How does a binder grip a surface where helices meet strands, and where charged side chains lie among greasy ones? Burying nonpolar groups pays only if the shapes match, and burying a charge is costly unless it finds a partner. The surface here belongs to a BolA/IbaG family iron-sulfur metabolism protein from Xanthomonadales, and the binder is a nanobody. Every structure and binding effect described below is a computed prediction, with nothing measured.

Target sequence: MDSSVIHNLIAQGLPDAQVEVRGDDGVHFEALVVSAAFEGKLPLARHRMVYATLGELMGGAIHALSVRALTPVEAAARFQD

Starting nanobody: EVQLVESGGGLVQPGGSLRLSCAASGRTDSIYLVGWFRQAPGQEREFVALIFMSNGGTDYSDSAKGRFTISRDNAKNTVYLQMNSLKPEDTGVYFCAAQDRYDWDAAYWGQGTQVTVSS

The predicted pose of the binder on its target:
Amino acid sequence: MDSSVIHNLIAQGLPDAQVEVRGDDGVHFEALVVSAAFEGKLPLARHRMVYATLGELMGGAIHALSVRALTPVEAAARFQD
Amino acid sequence: EVQLVESGGGLVQPGGSLRLSCAASGRTDSIYLVGWFRQAPGQEREFVALIFMSNGGTDYSDSAKGRFTISRDNAKNTVYLQMNSLKPEDTGVYFCAAQDRYDWDAAYWGQGTQVTVSS
Repeated sequence: MDSSVIHNLIAQGLPDAQVEVRGDDGVHFEALVVSAAFEGKLPLARHRMVYATLGELMGGAIHALSVRALTPVEAAARFQD
Repeated sequence: EVQLVESGGGLVQPGGSLRLSCAASGRTDSIYLVGWFRQAPGQEREFVALIFMSNGGTDYSDSAKGRFTISRDNAKNTVYLQMNSLKPEDTGVYFCAAQDRYDWDAAYWGQGTQVTVSS
């Protein structure tokens, strides 16, 4: 699986999101998703929003995806650390 | 391997305007997010504005909304902060910072530029 496929699906399903996907082995992927739509939502809800963009590929062609789902303020706060 | 240099700071009267620049050099293709932060003496550094390099998406702190605009010129590898309707509480050292798209824990900081708003 090419990480660009995952990137495009997340970006299409969350059009205001900033998305980066990496997966050197083509099997284990990591996604960084930054969106204002995550404001006020717990991590589980944010992860569900991202996984929903992938539809049936989650659990099929995509076996392992870890997600960092951040608001823009949270992404900016990482500069401080 | 990214270097950031701020410029455009100075002394301005309340209600005035300044435009800050953040020029990037080195591995600029690794930058995915650029932010502006500011720090007044005796205070913690605070977020002002950010811009994503991939699609130009922006966000602002509550204090910046409506007065400040972050923008970019990709051909010059430069990010700008247009500051209008400046107030004395905007006084501080303004820093630009960038996050690496390949190492999500790596950040690069400029040296800062002083902005002073005083009557």

Residues are numbered sequentially along each chain, without an antibody numbering scheme. Each candidate makes a change in the nanobody and is compared with the parent sequence, meaning the best design so far. The first parent sequence is the starting nanobody, which has no reliably predicted position on the target.

L50W puts a large aromatic ring in place of a CDR2 leucine whose contacts are unknown. If this were the only difference from the parent sequence, would predicted binding remain the same?

Result: No, it would decrease. The candidate also lacks a dependable pose, so there are no contacts to explain the decline.

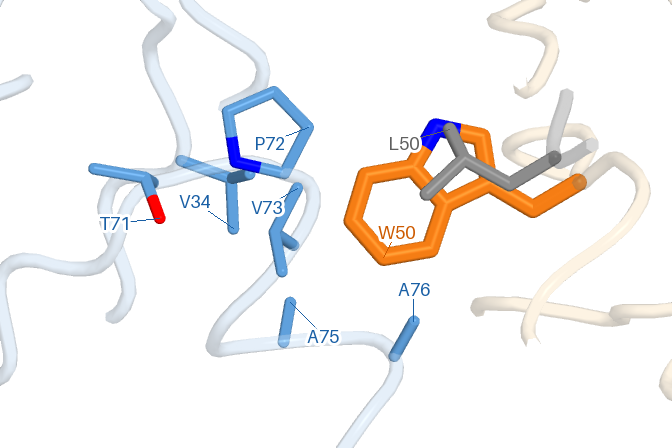
L50W near target P72, A75 and A76, with the old side chain in gray, the new one in orange and target residues in blue. Dashes in these pictures mark polar contacts in a single prediction; only those that persist from model to model count as bonds in the text.

L50N trades the same leucine for a polar amide of similar size. If this change were made, would modelled binding suffer?

Result: Yes, it would. No trustworthy pose emerges. Asparagine may be a poor substitute for a nonpolar side chain here, but that is only an inference.

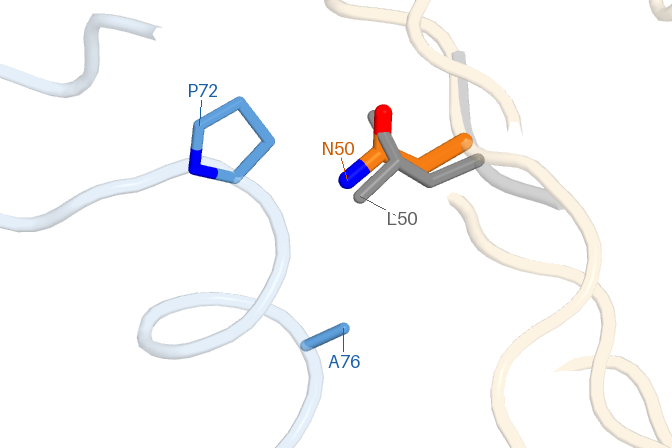
L50N beside target P72 and A76.

G35Y adds a phenol ring at a CDR1 glycine, which has no side chain and no established contacts. Would this candidate be expected to bind less well than the parent sequence?

Result: Yes, weaker binding is predicted. Its placement stays uncertain. Tyrosine may crowd the space that glycine leaves open.

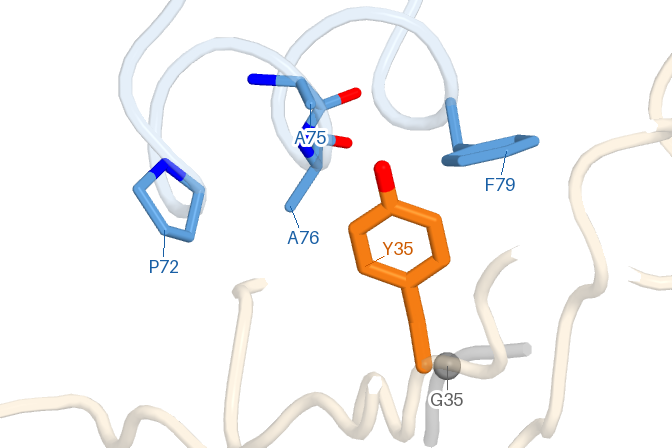
G35Y with target P72, A75, A76 and F79.

L50V shortens the CDR2 leucine, still without known partners, but keeps it nonpolar. Does this leave the predicted affinity intact?

Result: No, predicted affinity drops, and the pose remains unresolved. Larger, polar and smaller replacements all trail leucine, which suggests that both its size and its greasiness suit this position.

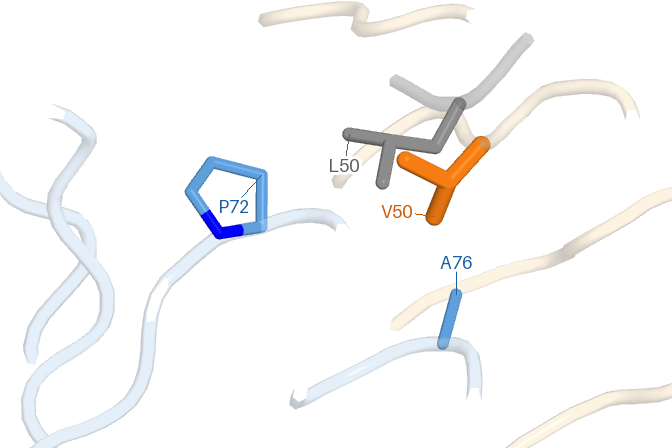
L50V next to target P72 and A76.

L33Y replaces a CDR1 leucine, whose contacts cannot be assigned, with an aromatic residue. Is this candidate predicted to bind worse than the parent sequence?

Result: Yes, it is. It finds no convincing position on the target, and the cause of the decline is unclear.

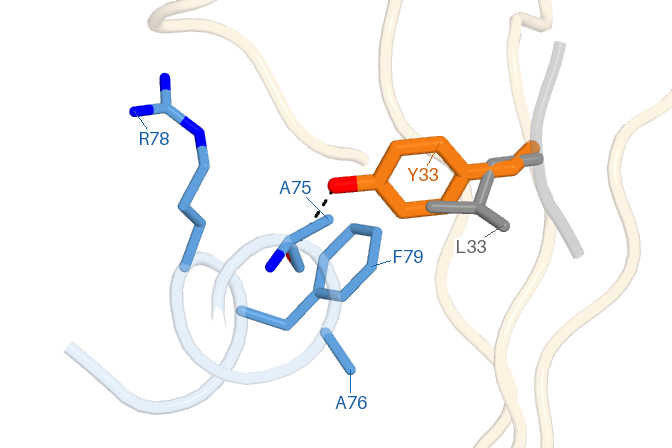
L33Y near target A75, A76, R78 and F79.

F52W enlarges the ring of a CDR2 phenylalanine that has no assignable contacts. If this were the only difference from the parent sequence, would computed binding remain the same?

Result: No, it would increase greatly. A credible pose appears, with W52 resting against target Q18 and V34 on the strands and A75 on a helix. The broader indole ring probably spans these elements better than a phenyl ring can. F52W is carried forward into the parent sequence.

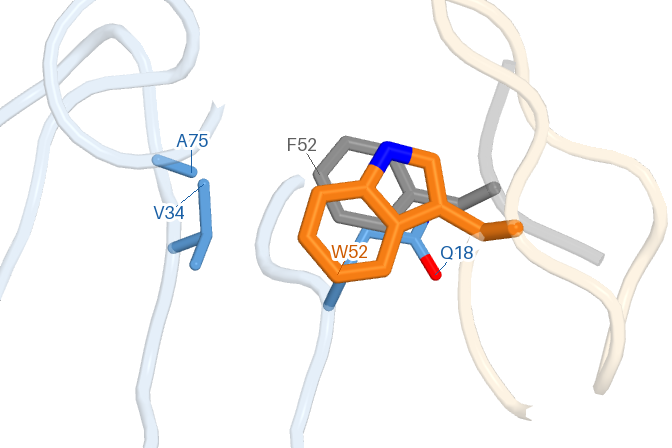
F52W among target Q18, V34 and A75.

Y32K puts a flexible, positive side chain in CDR1, where the tyrosine lies against target E20 and L32. If this change were made, would predicted binding suffer?

Result: Yes, severely, and the pose is no longer reliable. Lysine could in principle pair with target E20, but the flat ring covering both that glutamate and the target leucine seems to be worth more.

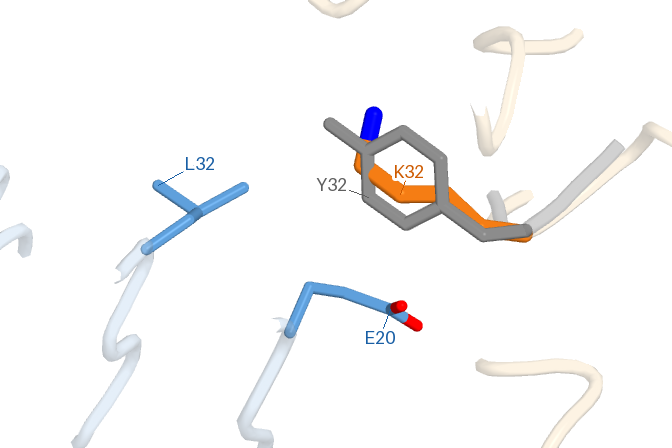
Y32K beside target E20 and L32.

A97F enlarges a CDR3 alanine that touches target F79. Would this candidate be expected to bind less well than the parent sequence?

Result: Yes, much weaker binding is expected. The candidate cannot be placed with confidence. A methyl group already reaches target F79, so a whole ring probably takes the room that residue needs.

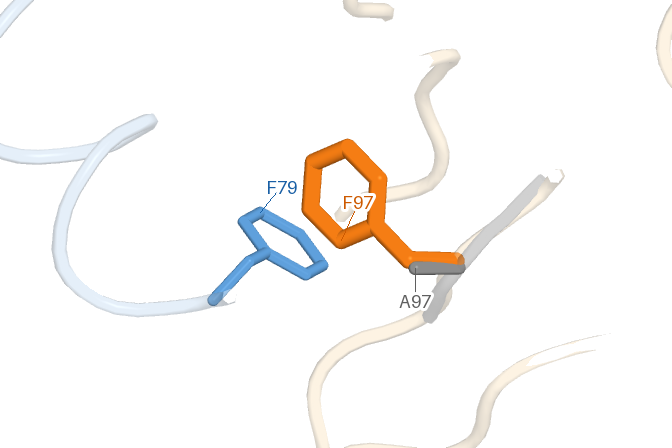
A97F and target F79, with the candidate laid onto the pose of the parent sequence.

W52T substitutes a small, hydroxyl-bearing residue for the CDR2 tryptophan that contacts target Q18, V34 and A75. Does this leave the modelled affinity intact?

Result: No, modelled affinity drops sharply, and the defined pose is lost. Threonine is probably far too short to bridge strand and helix.

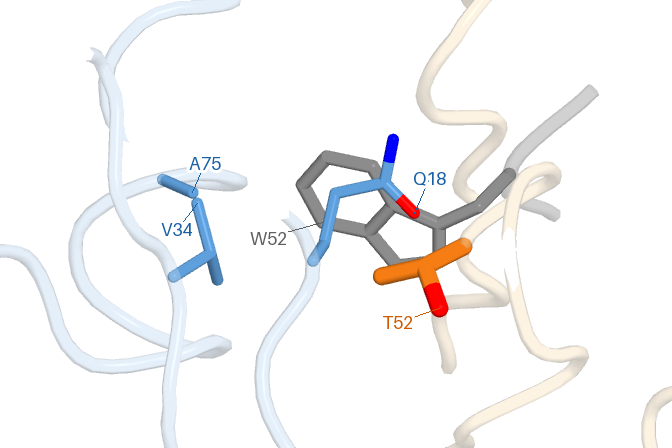
W52T with target Q18, V34 and A75.

L33R introduces a charge in CDR1, at a leucine that now sits against target F79. Is this candidate predicted to bind worse than the parent sequence?

Result: Yes, far worse, with no dependable pose. Arginine gives up a compact nonpolar contact and may be repelled by nearby target R78. Since tyrosine also fares poorly here in the starting nanobody, extra bulk may be part of the problem.

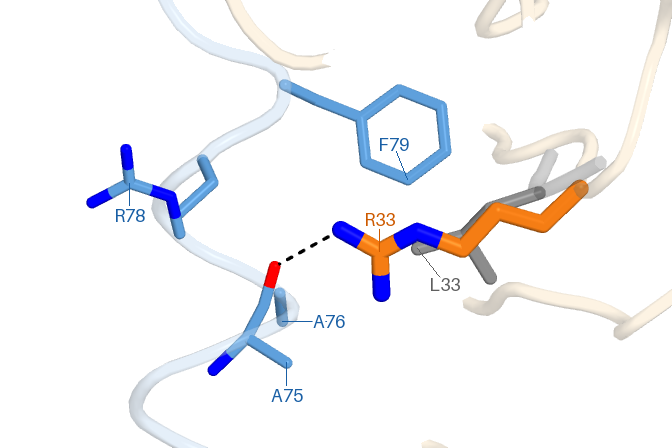
L33R near target A75, A76, R78 and F79.

W104I removes an indole from CDR3. This tryptophan lies across target E20, R22, E30, A31, L32 and R68, and forms a backbone hydrogen bond with target R78. If this were the only difference from the parent sequence, would predicted binding remain the same?

Result: No, it would decrease greatly, and the placement becomes uncertain. Isoleucine is hydrophobic too, so the likely loss is one of shape. A broad, flat ring can cover the strands and the nonpolar stems of their charged side chains, which a short branched group cannot.

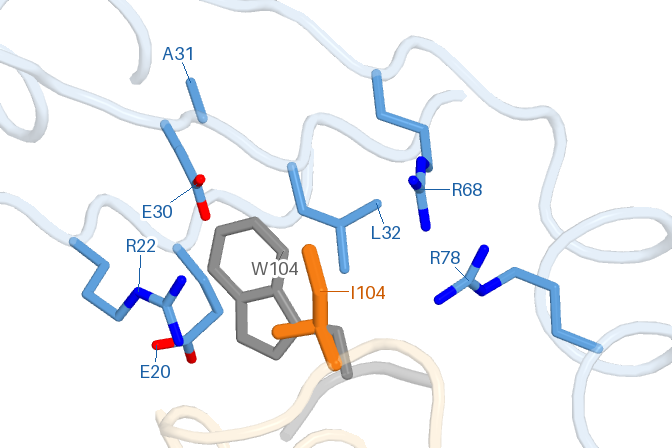
W104I among target E20, R22, E30, A31, L32, R68 and R78.

D105P replaces the CDR3 aspartate that forms salt bridges with target R68 and R78. If this change were made, would computed binding suffer?

Result: Yes, heavily. No convincing pose remains. Proline leaves the arginines without this negative partner and also restricts the loop backbone. Either effect could be responsible, and this candidate does not separate them.

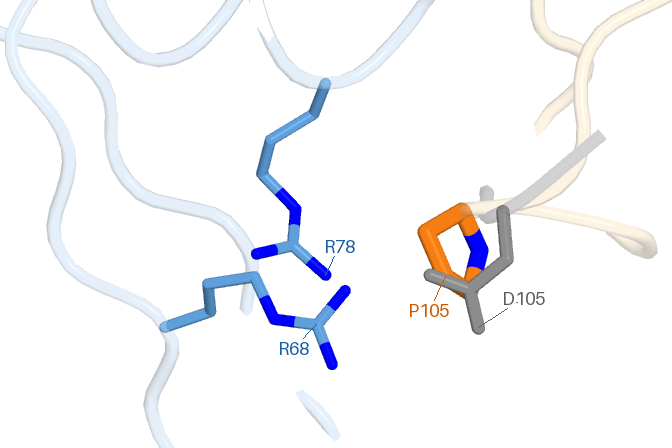
D105P beside target R68 and R78.

Q99E gives a negative charge, with little change of shape, to a CDR3 glutamine that rests on target F79. Would this candidate be expected to bind less well than the parent sequence?

Result: Yes, weaker binding is predicted. E99 keeps the contact with target F79 and gains a salt bridge to target R78. However, nanobody D105 loses its own bridge to that arginine, and nanobody W109 loses contact with target Q80. The new acid appears to compete for a partner that is already taken.

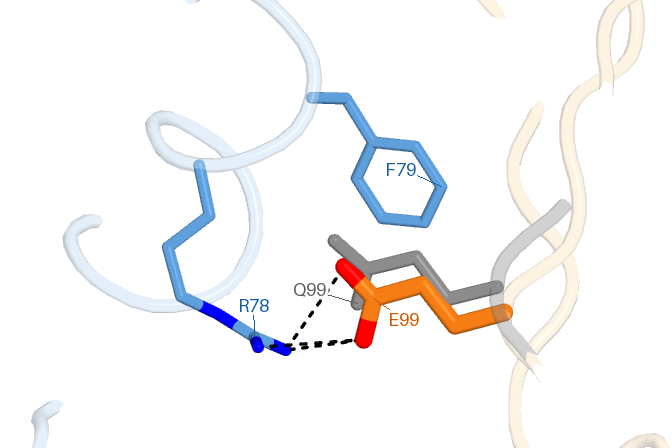
Q99E with target R78 and F79.

W52Q puts a flexible amide in place of the CDR2 ring that meets target Q18, V34 and A75. Does this leave the predicted affinity intact?

Result: No, predicted affinity falls steeply, and the pose cannot be trusted. Glutamine reaches farther than threonine and can form hydrogen bonds, but presumably offers too little nonpolar surface to the target's valine and alanine.

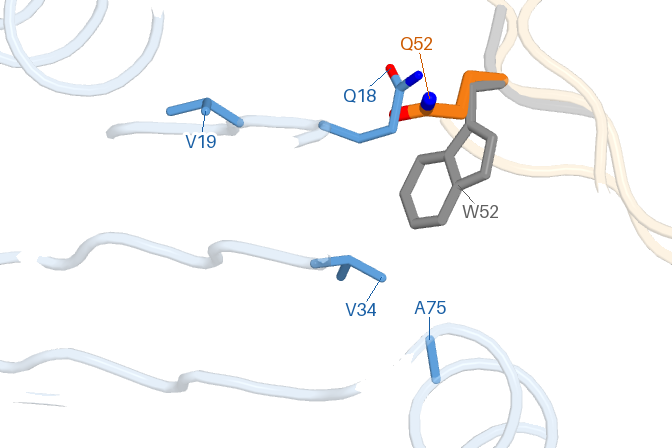
W52Q near target Q18, V19, V34 and A75, with the candidate laid onto the pose of the parent sequence.

S54R places a long, positive side chain at a CDR2 serine that only grazes target Q18. Is this candidate predicted to bind worse than the parent sequence?

Result: No, it is predicted to bind better. R54 forms a salt bridge with target E20, and both leans on and hydrogen-bonds to target H7. Arginine seems to have the length and charge to engage polar groups beyond the reach of serine. S54R joins F52W in the parent sequence.

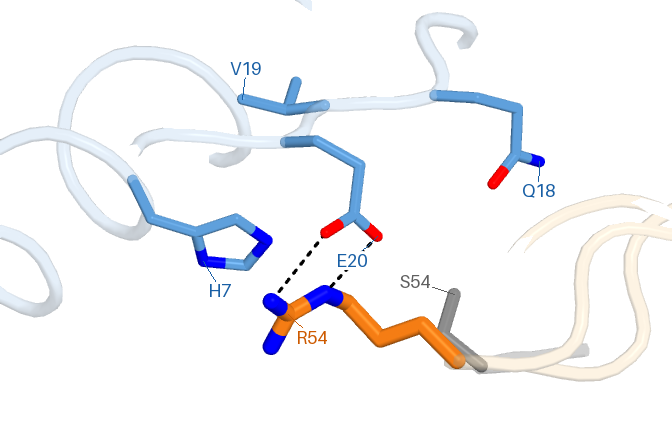
S54R with target H7, Q18, V19 and E20.

N55Y swaps in an aromatic ring for a CDR2 asparagine that hydrogen-bonds to target Q18. If this were the only difference from the parent sequence, would modelled binding remain the same?

Result: No, it would decrease greatly. Y55 settles against target H7, and the bond to target Q18 is gone. Nanobody R54 loses both its hydrogen bond and its packing with target H7, while nanobody W52 loses target A75. The ring probably displaces its neighbour and shifts the loop, costing more than it adds.

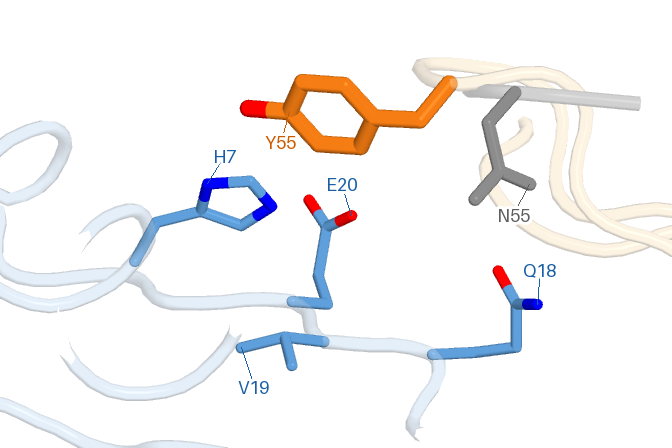
N55Y near target H7, Q18, V19 and E20.

W52I offers a branched hydrocarbon in place of the CDR2 tryptophan lying on target Q18, V34 and A75. If this change were made, would predicted binding suffer?

Result: Yes, severely, and the nanobody again has no settled position. Greasiness alone does not appear to be enough. Phenylalanine, threonine, glutamine and isoleucine all fall far short of tryptophan, which points to the size and shape of the indole.

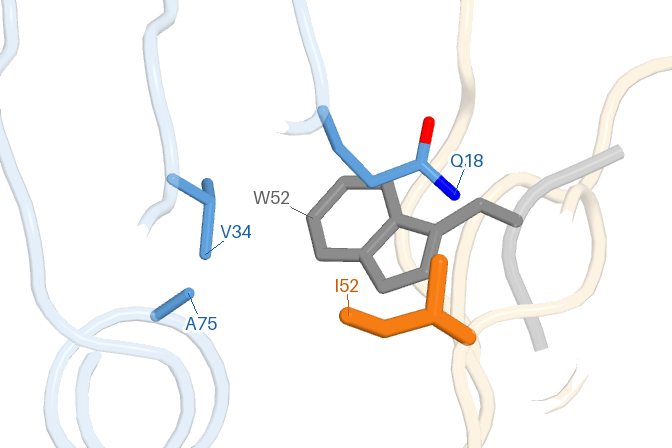
W52I among target Q18, V34 and A75.

R54Y puts a neutral ring in place of the CDR2 arginine that pairs with target E20 and both touches and hydrogen-bonds to target H7. Would this candidate be expected to bind less well than the parent sequence?

Result: Yes, much weaker binding is expected. Y54 still touches target H7, but makes neither the hydrogen bond nor the salt bridge. Those polar interactions therefore seem to be the main advantage of arginine. Serine lacks them too, so the rigid ring may carry a further cost of its own.

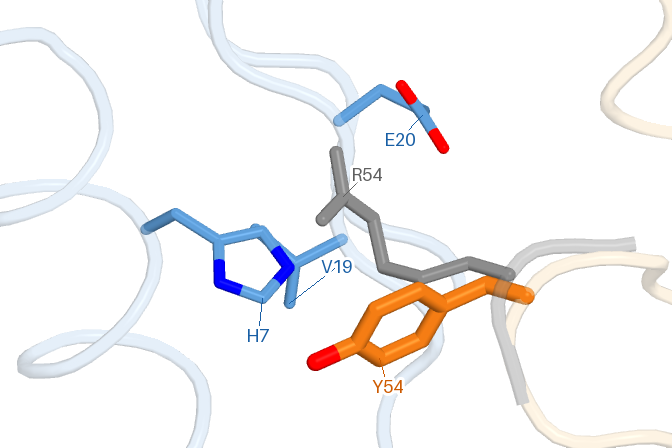
R54Y beside target H7, V19 and E20.

The best design overall is F52W/S54R. It is predicted to bind far better than the starting nanobody, although its modelled interface is only moderately confident.

Final sequence: EVQLVESGGGLVQPGGSLRLSCAASGRTDSIYLVGWFRQAPGQEREFVALIWMRNGGTDYSDSAKGRFTISRDNAKNTVYLQMNSLKPEDTGVYFCAAQDRYDWDAAYWGQGTQVTVSS

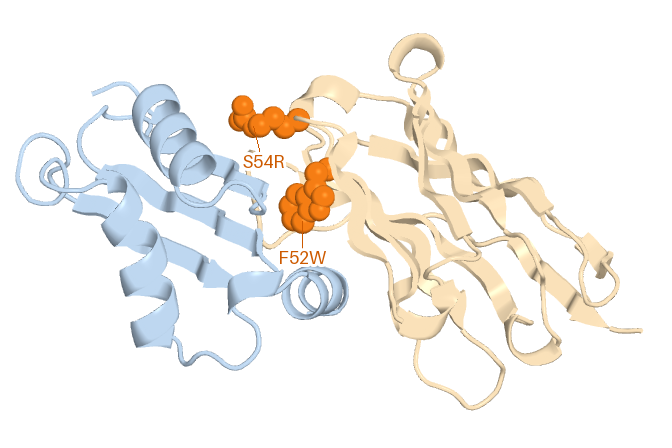
The final complex, with the target in pale blue, the nanobody in pale orange and the changed side chains, W52 and R54, as orange spheres.

The predictions favor broad aromatic side chains on the target's strands. Nanobody W52 links target Q18 and V34 to the helical A75, nanobody W104 covers the patch around target E30, L32 and R68, and nanobody Y32 lies over target E20 and L32. Every replacement tried for these rings is predicted to weaken binding greatly.

Around target F79, they favor keeping nanobody A97 small, L33 nonpolar and Q99 neutral. Nanobody F37, A107 and W109 also surround that ring, though they are untested. Leucine is preferred at nanobody position 50, which meets target A76, and glycine at 35, but that evidence comes only from the starting nanobody, whose pose is uncertain.

Among the polar contacts, the predictions favor a long positive side chain at nanobody position 54 for target E20 and H7, a small amide at 55 for target Q18, and an acid at 105 for target R68 and R78. They disfavor shrinking the large rings, adding bulk beside target F79, and introducing a residue that competes with a neighbour for the same partner.